Designing a nanobody against a Flavobacteriaceae arsenate reductase

The target is arsenate reductase (glutaredoxin) from a Flavobacteriaceae bacterium: MLIYHNPRCRKSREALDYLNQLNIDLSIILYLSNPLNKKNIIDLLSKLKIKAIDLVRKNELLWKSDYSKKILNEDEVISIIIDNPKLIERPVIEYKETAVIARPIEKLYDFLKNIKP

The starting nanobody, numbered sequentially along its chain, is: QVQLVESGGGLVQAGGSLRLACIASGRTFSIYFMAWFRQAPGKEREFVAAILLAYPGTYYGESVKGRFTISRDNAKNTVYLQMNRLKPEDTAVYFCAATNEAGVTIRSSSSYDFWGQGTQVTVSS

This is the structural model for those sequences.
């Protein structure tokens, strides 16, 4: 199981702590220090079953100042995410061909019930 | 180039306590995770504990949870393992490990690139 983790984010830490209590093989990806490439983002969006705009933290100052008023296609949003990984909503939990954004934490609980790790 | 040096091992009676230290030197600014592993004679290396250095997140092996505490002192580039209520089964060489990779499988020794020489802990019954 993989967690895309931001250590400075409380909700990301809460999800990681919960997963750690389950005594499972957990891999942590510090995506701000090891940025995701285009293939990684496309694969993640497919597992999440969302569009790139739904992965964006729209409350970020960078997004509000530079992009929120623009008409952007899917490829443009993906390129913006690649260039600015801090815009990625977190945490993302991935297992095999599925993923969830654990906001709120109850989404992680429901996700884990469906995959029985 | 990161060097890790463990200290604080020794002989202790069952029920006692020890505090291990791991001092990191060299290019320590690139380290994301530090961990303790242990290896008893004739056994495979076992995960003991890990700590995420950016914001303190701590992780424990099942056999030590509730008895051992991993902590750090950023000012001294030092990670500690406080070991309480020690059992004869805790007898092992304890290794400090670290990685400069921004991704880790916490419990996997293959995820850690740098290793200390180890410190012996012996718990007598």
């Amino acid at each position: 199981m993989l967690i895309y983790h931001n250590p400075r984010c409380r909700k990301s830490r809460e999800a990681l702590d919960y997963l750690n209590q389950l005594n499972i093989d957990l891999s942590i990806i510090l995506y701000l220090s090891n940025p995701l490439n285009k293939k990684n983002i496309i694969d993640l969006l497919s597992k999440l079953k969302i569009k790139a705009i739904d992965l964006v933290r729209k409350n970020e100052l960078l997004w509000k100042s530079d992009y929120s008023k623009k008409i952007l296609n899917e490829d443009e949003v993906i390129s913006i995410i690649i260039d600015n990984p801090k815009l990625i909503e977190r945490p993302v939990i991935e297992y095999k061909e599925t993923a969830v954004i654990a906001r709120p934490i109850e989404k992680l609980y429901d996700f884990l019930k469906n995959i029985k790790p | 180039q990161v060097q890790l040096v463990e200290s604080g091992g020794g002989l202790v009676q069952a029920g006692g306590s020890l505090r291990l230290a791991c001092i990191a030197s060299g290019r320590t600014f690139s380290i994301y995770f530090m961990a303790w592993f242990r290896q008893a004679p004739g056994k495979e290396r076992e995960f003991v504990a890990a700590i995420l250095l950016a914001y303190p997140g701590t992780y424990y092996g099942e056999s030590v949870k509730g008895r051992f505490t991993i902590s750090r002192d950023n000012a001294k580039n030092t990670v500690y393992l406080q070991m309480n209520r020690l059992k004869p089964e805790d007898t092992a060489v304890y290794f400090c490990a670290a990685t400069n990779e921004a991704g880790v499988t916490i419990r996997s020794s293959s995820s850690y690139d740098f290793w200390g020489q180890g410190t012996q802990v012996t718990v007598s019954s």

Binding was never measured, and every structure and effect described here is a computed prediction.

The first variant combines Tyr59Ser in the binder's CDR2 with Ala102Gly in CDR3. Tyr59 lies against Leu16 and Asn20 of a target helix, while Ala102 makes a backbone hydrogen bond with target Leu30 and touches the loop residues Ser33 and Asn34. With these mutations, predicted binding improves. Ser59 only grazes Asn20, and Gly102 keeps just the backbone bond. Elsewhere, binder Lys65 gains a hydrogen bond to the backbone of target Gln21, and binder Ile106 settles against target Leu26. Smaller side chains may let the binder seat better, although neither mutation can be credited alone. This variant becomes the baseline.

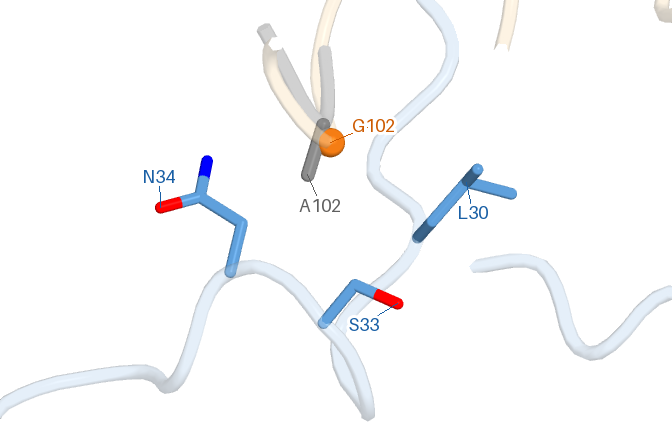
Ala102Gly beside target Leu30, Ser33 and Asn34, with the old side chain gray, the new one orange and target residues blue. Only one of the repeated predictions is pictured each time, with dashes for its possible hydrogen bonds; some don't hold up in repeat predictions, and the text doesn't count them.

The next variant pairs Gly102Phe with Ile106Leu. Gly102 bonds to target Leu30, and Ile106, also in CDR3, pairs backbone to backbone with Leu26 of a target strand while packing against Leu26 and Ile28. Binding with this pair is predicted to worsen sharply, and the baseline stays. No reliable bound arrangement emerges, so there are no new contacts to interpret. Either the bulky ring or the altered branching at 106 could be responsible.

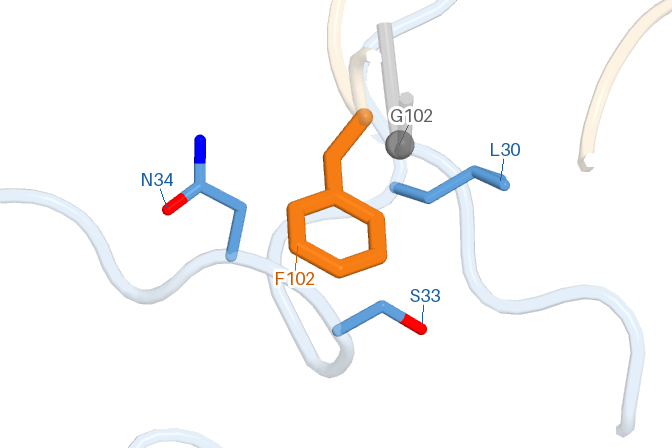
Gly102Phe with target Leu30, Ser33 and Asn34.

Ile106Leu is now combined with Thr105Val. In the baseline, Thr105 hydrogen-bonds to target Ser27, between the two strand residues that Ile106 touches. Predicted affinity after these mutations stands far below that of the baseline, and the complex cannot be modelled with confidence. Valine has threonine's shape without its hydroxyl, and leucine favors strand geometry less than isoleucine does. Either could matter, and neither is kept.

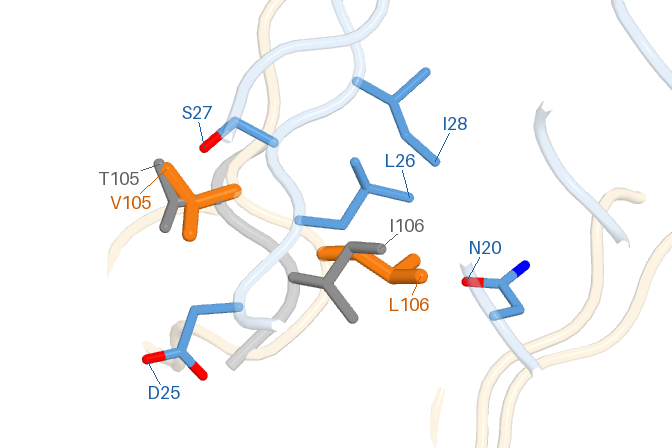
Ile106Leu and Thr105Val with target Asn20 and Asp25 through Ile28.

Gly57Ser adds a small polar side chain in CDR2, where glycine only brushes target Asp17. The mutation is predicted to make the nanobody bind much better. Ser57 packs against Leu16 and hydrogen-bonds to Asp17 and Asn20, all on the target helix. A hydroxyl can both donate and accept hydrogen bonds, which probably suits this polar surface. The variant becomes the new baseline.

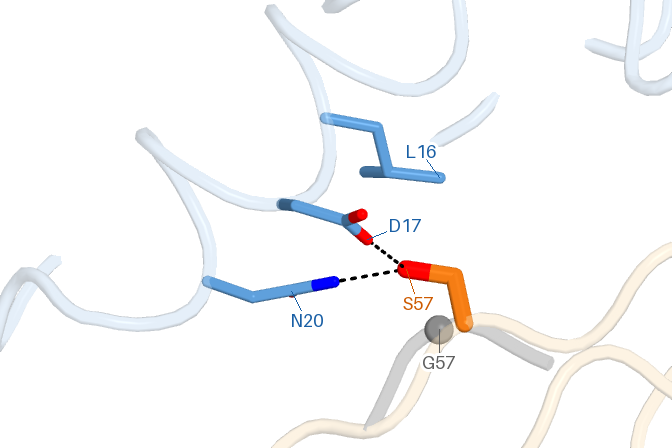
Gly57Ser with target Leu16, Asp17 and Asn20.

Thr58Ile and Gly102Ser come next, at positions that hydrogen-bond through their backbones to target Asn20 and Leu30, respectively. Here modelled binding suffers badly, and both are dropped. The backbone bonds survive, and Ser102 adds contact with target Ser33, so the contacts offer no clear explanation.

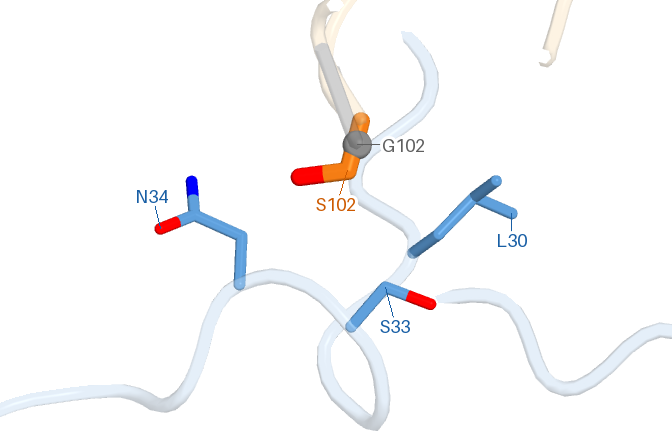
Gly102Ser with target Leu30, Ser33 and Asn34.

Ser57Pro replaces the serine that touches target Leu16 and bonds to Asp17 and Asn20. Binding with proline is expected to worsen greatly, so serine stays. Pro57 still packs on Leu16 but loses the hydrogen bonds, and its ring restricts the backbone. Taken with the glycine comparison, this suggests that polar bonding is what makes serine valuable here.

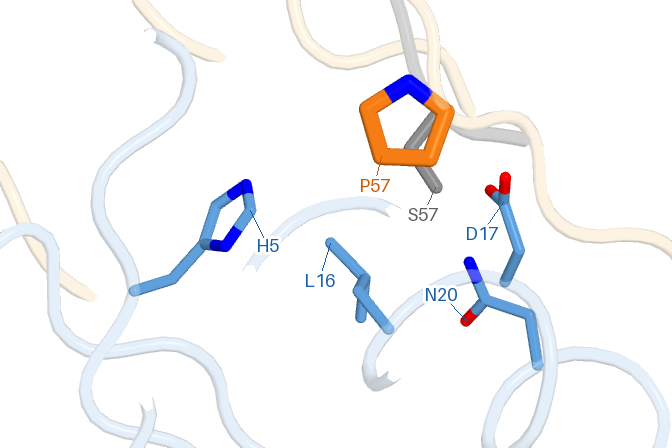
Ser57Pro with target His5, Leu16, Asp17 and Asn20.

Ala54Leu enlarges a CDR2 residue that makes only glancing contact with Pro7 in a target loop. Computed affinity after this mutation stands below that of the baseline, which is retained. Leu54 packs on Pro7, and binder Tyr55 gains packing and a hydrogen bond with target His5. However, binder Leu52, Tyr55 and Ser57 lose their packing on target Pro7, Arg8 and Leu16, respectively. The larger side chain seems to displace its neighbors, costing more than it adds.

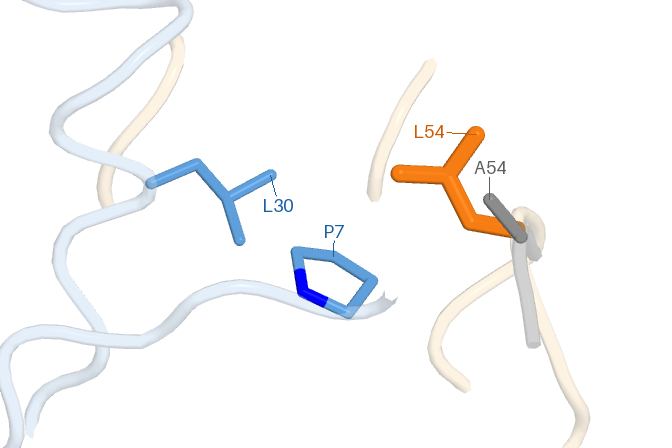
Ala54Leu with target Pro7 and Leu30.

Gly102Thr alone changes the residue whose backbone bonds to target Leu30. The substitution is predicted to make the nanobody bind less well, and it is set aside. Thr102 keeps that bond, touches target Ser33 and Asn34, and hydrogen-bonds to Asn34. More contact is not necessarily better: a side chain here may crowd the target loop or restrict a conformation that glycine adopts easily.

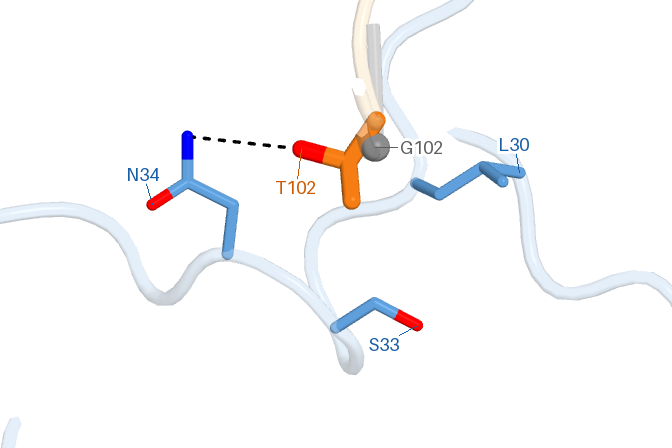
Gly102Thr with target Leu30, Ser33 and Asn34.

Gly102Val places a similarly shaped but nonpolar side chain at the same site opposite target Leu30. With valine, predicted binding suffers heavily, and glycine remains. Val102 preserves the backbone bond and meets target Ser33 and Asn34. Binder Arg107 gains hydrogen bonds to the backbones of target Leu22 and Ile24, but binder Tyr32 loses contact with target Ser33, and Ile106 no longer packs on target Leu26. Valine may shift CDR3 as threonine might, without a hydroxyl to compensate.

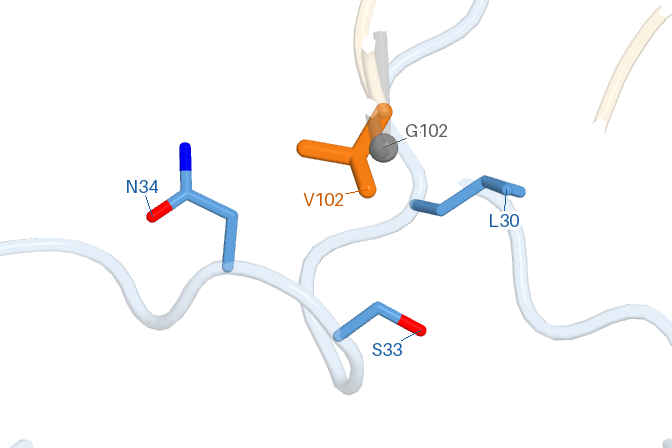
Gly102Val with target Leu30, Ser33 and Asn34.

Phe33Tyr in CDR1 is then paired with Ile106Leu. Phe33 rests on target Ile28 and Leu30, and Ile106 on target Leu26 and Ile28. Binding with these mutations is modelled as far worse, with no trustworthy placement of the binder, and the baseline stands. An added hydroxyl could be awkward on this hydrophobic patch. Ile106Leu is also suspect, since each variant containing it lacks a confident complex, but it has not been tested alone.

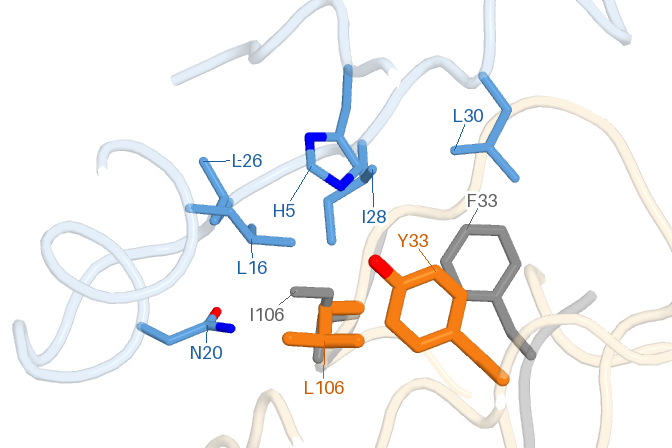
Ile106Leu and Phe33Tyr with target His5, Leu16, Asn20, Leu26, Ile28 and Leu30.

Another variant combines Tyr55Phe with Gly102Glu. Tyr55 in CDR2 packs on target Pro7 and Arg8, while Gly102 bonds to target Leu30. Expected affinity falls far below that of the baseline, and neither mutation is adopted. Phe55 retains the tyrosine's contacts and also reaches target Arg13. Glu102 keeps the backbone bond and lies against target Ser33 and Asn34, while binder Tyr32 again loses Ser33. Crowding at 102 would fit the earlier results, though the missing hydroxyl at 55 may contribute.

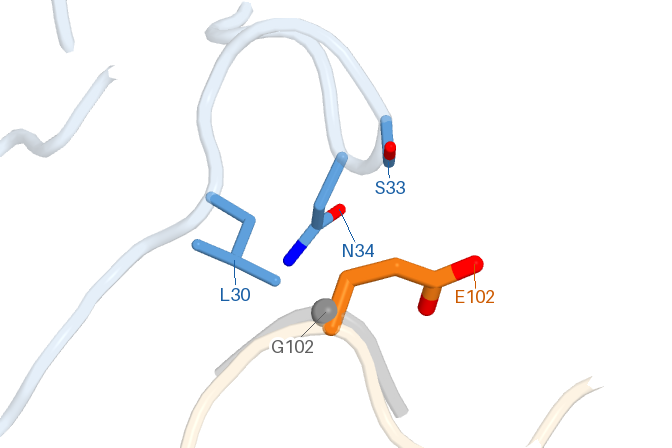
Gly102Glu with target Leu30, Ser33 and Asn34.

Thr105Glu exchanges the hydrogen-bonding partner of target Ser27 for a longer, negatively charged residue. This is predicted to make the nanobody bind much worse, so threonine is kept. No dependable complex is obtained, leaving the reason uncertain. Glutamate may disrupt the short-range bond to Ser27, weaken the strand or be repelled by nearby target Asp25.

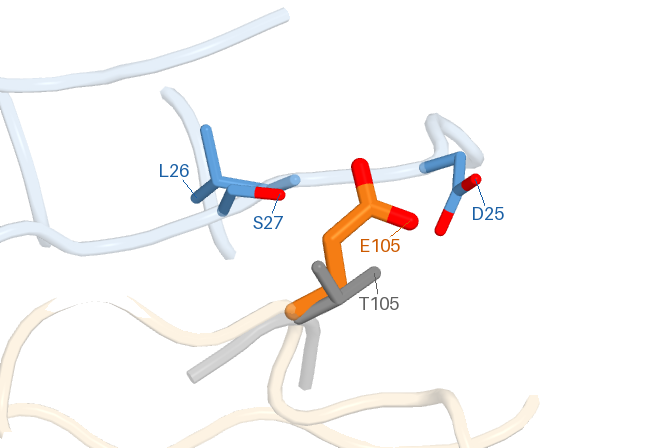
Thr105Glu, with the variant overlaid on the earlier design's pose, beside target Asp25, Leu26 and Ser27.

Gly102Ile introduces a large branched side chain where glycine bonds to target Leu30. In this case computed binding suffers severely, and the mutation is discarded. Ile102 packs on target Leu30, Ser33 and Asn34, but the backbone bond is gone. Binder Arg107 gains a bond to the backbone of target Ile24, while binder Tyr32, Glu62 and Ile106 lose their packing on target Ser33, Asn23 and Leu26, respectively. Bulk at 102 appears to pry the paired backbones apart.

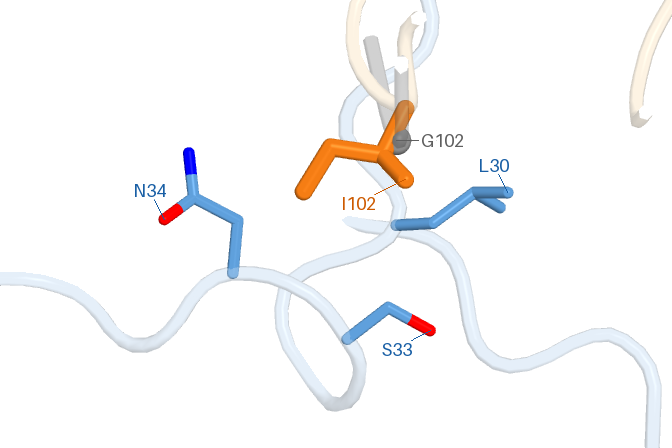
Gly102Ile with target Leu30, Ser33 and Asn34.

Gly103Tyr alters the neighboring CDR3 glycine, which lightly touches target Ile28, Ile29 and Asn34. Binding with tyrosine is predicted to improve. Tyr103 packs on Leu2, Ser27 and Ile29 of the target's strands, probably covering a largely hydrophobic surface that glycine leaves open. Adjacent residues in a strand point in opposite directions, which may explain why 103 accepts bulk that 102 does not. This variant becomes the baseline.

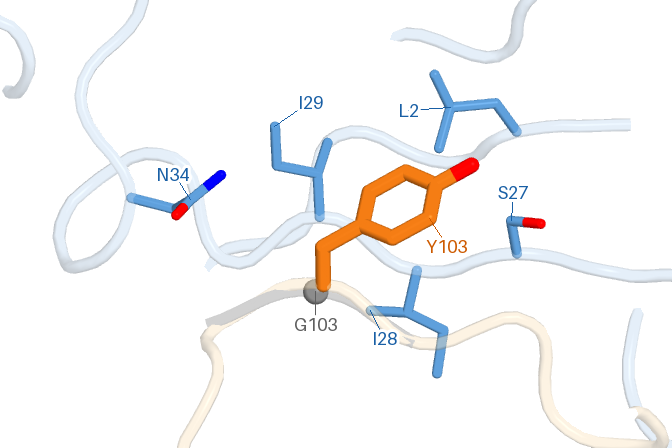
Gly103Tyr with target Leu2, Ser27, Ile28, Ile29 and Asn34.

Tyr103Phe removes the hydroxyl from the ring lying on target Leu2, Ser27 and Ile29. Predicted affinity after this mutation stands about level with that of the baseline, so tyrosine is retained. Phe103 touches the same residues, suggesting that the ring supplies the benefit.

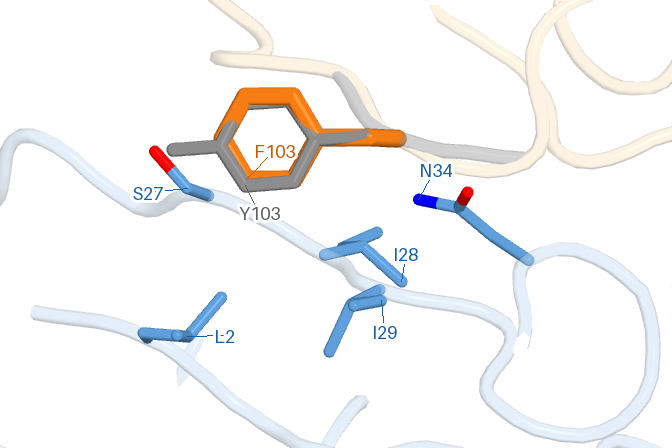
Tyr103Phe with target Leu2, Ser27, Ile28, Ile29 and Asn34.

The best design overall carries Gly57Ser, Tyr59Ser, Ala102Gly and Gly103Tyr. It has a confidently modelled interface and is predicted to bind far better than the starting nanobody.

Its sequence is: QVQLVESGGGLVQAGGSLRLACIASGRTFSIYFMAWFRQAPGKEREFVAAILLAYPSTSYGESVKGRFTISRDNAKNTVYLQMNRLKPEDTAVYFCAATNEGYVTIRSSSSYDFWGQGTQVTVSS

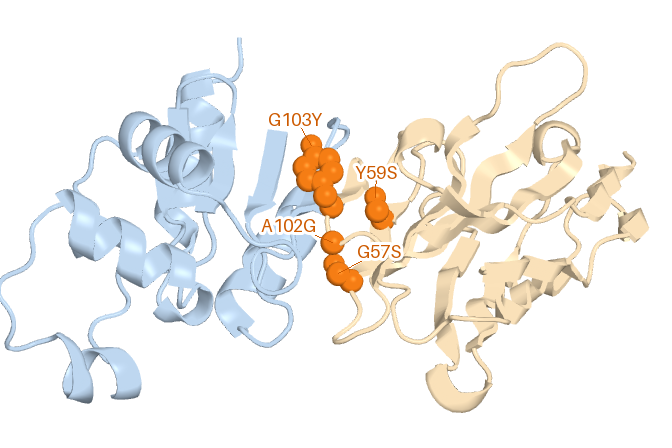
The final complex, with the target pale blue, the binder pale orange and side chains that differ from the start as orange spheres.

The predictions favor a binder whose CDR3 runs along the target's Leu26 to Leu30 segment, making backbone hydrogen bonds through Gly102, Val104 and Ile106. Position 102 is best as glycine and 103 as an aromatic residue, while the short, polar Thr105 suits target Ser27. Binder Phe33 and Ile106 cover the hydrophobic patch around target Ile28 and are prudently kept, although neither was changed alone. Against the target helix, the predictions favor a small hydrogen-bonding residue at 57, with Ser59 alongside, and near target Pro7 they prefer alanine to leucine at 54. They disfavor side chains at 102, proline at 57, glutamate at 105 and added bulk that gains contacts by dislodging its neighbors.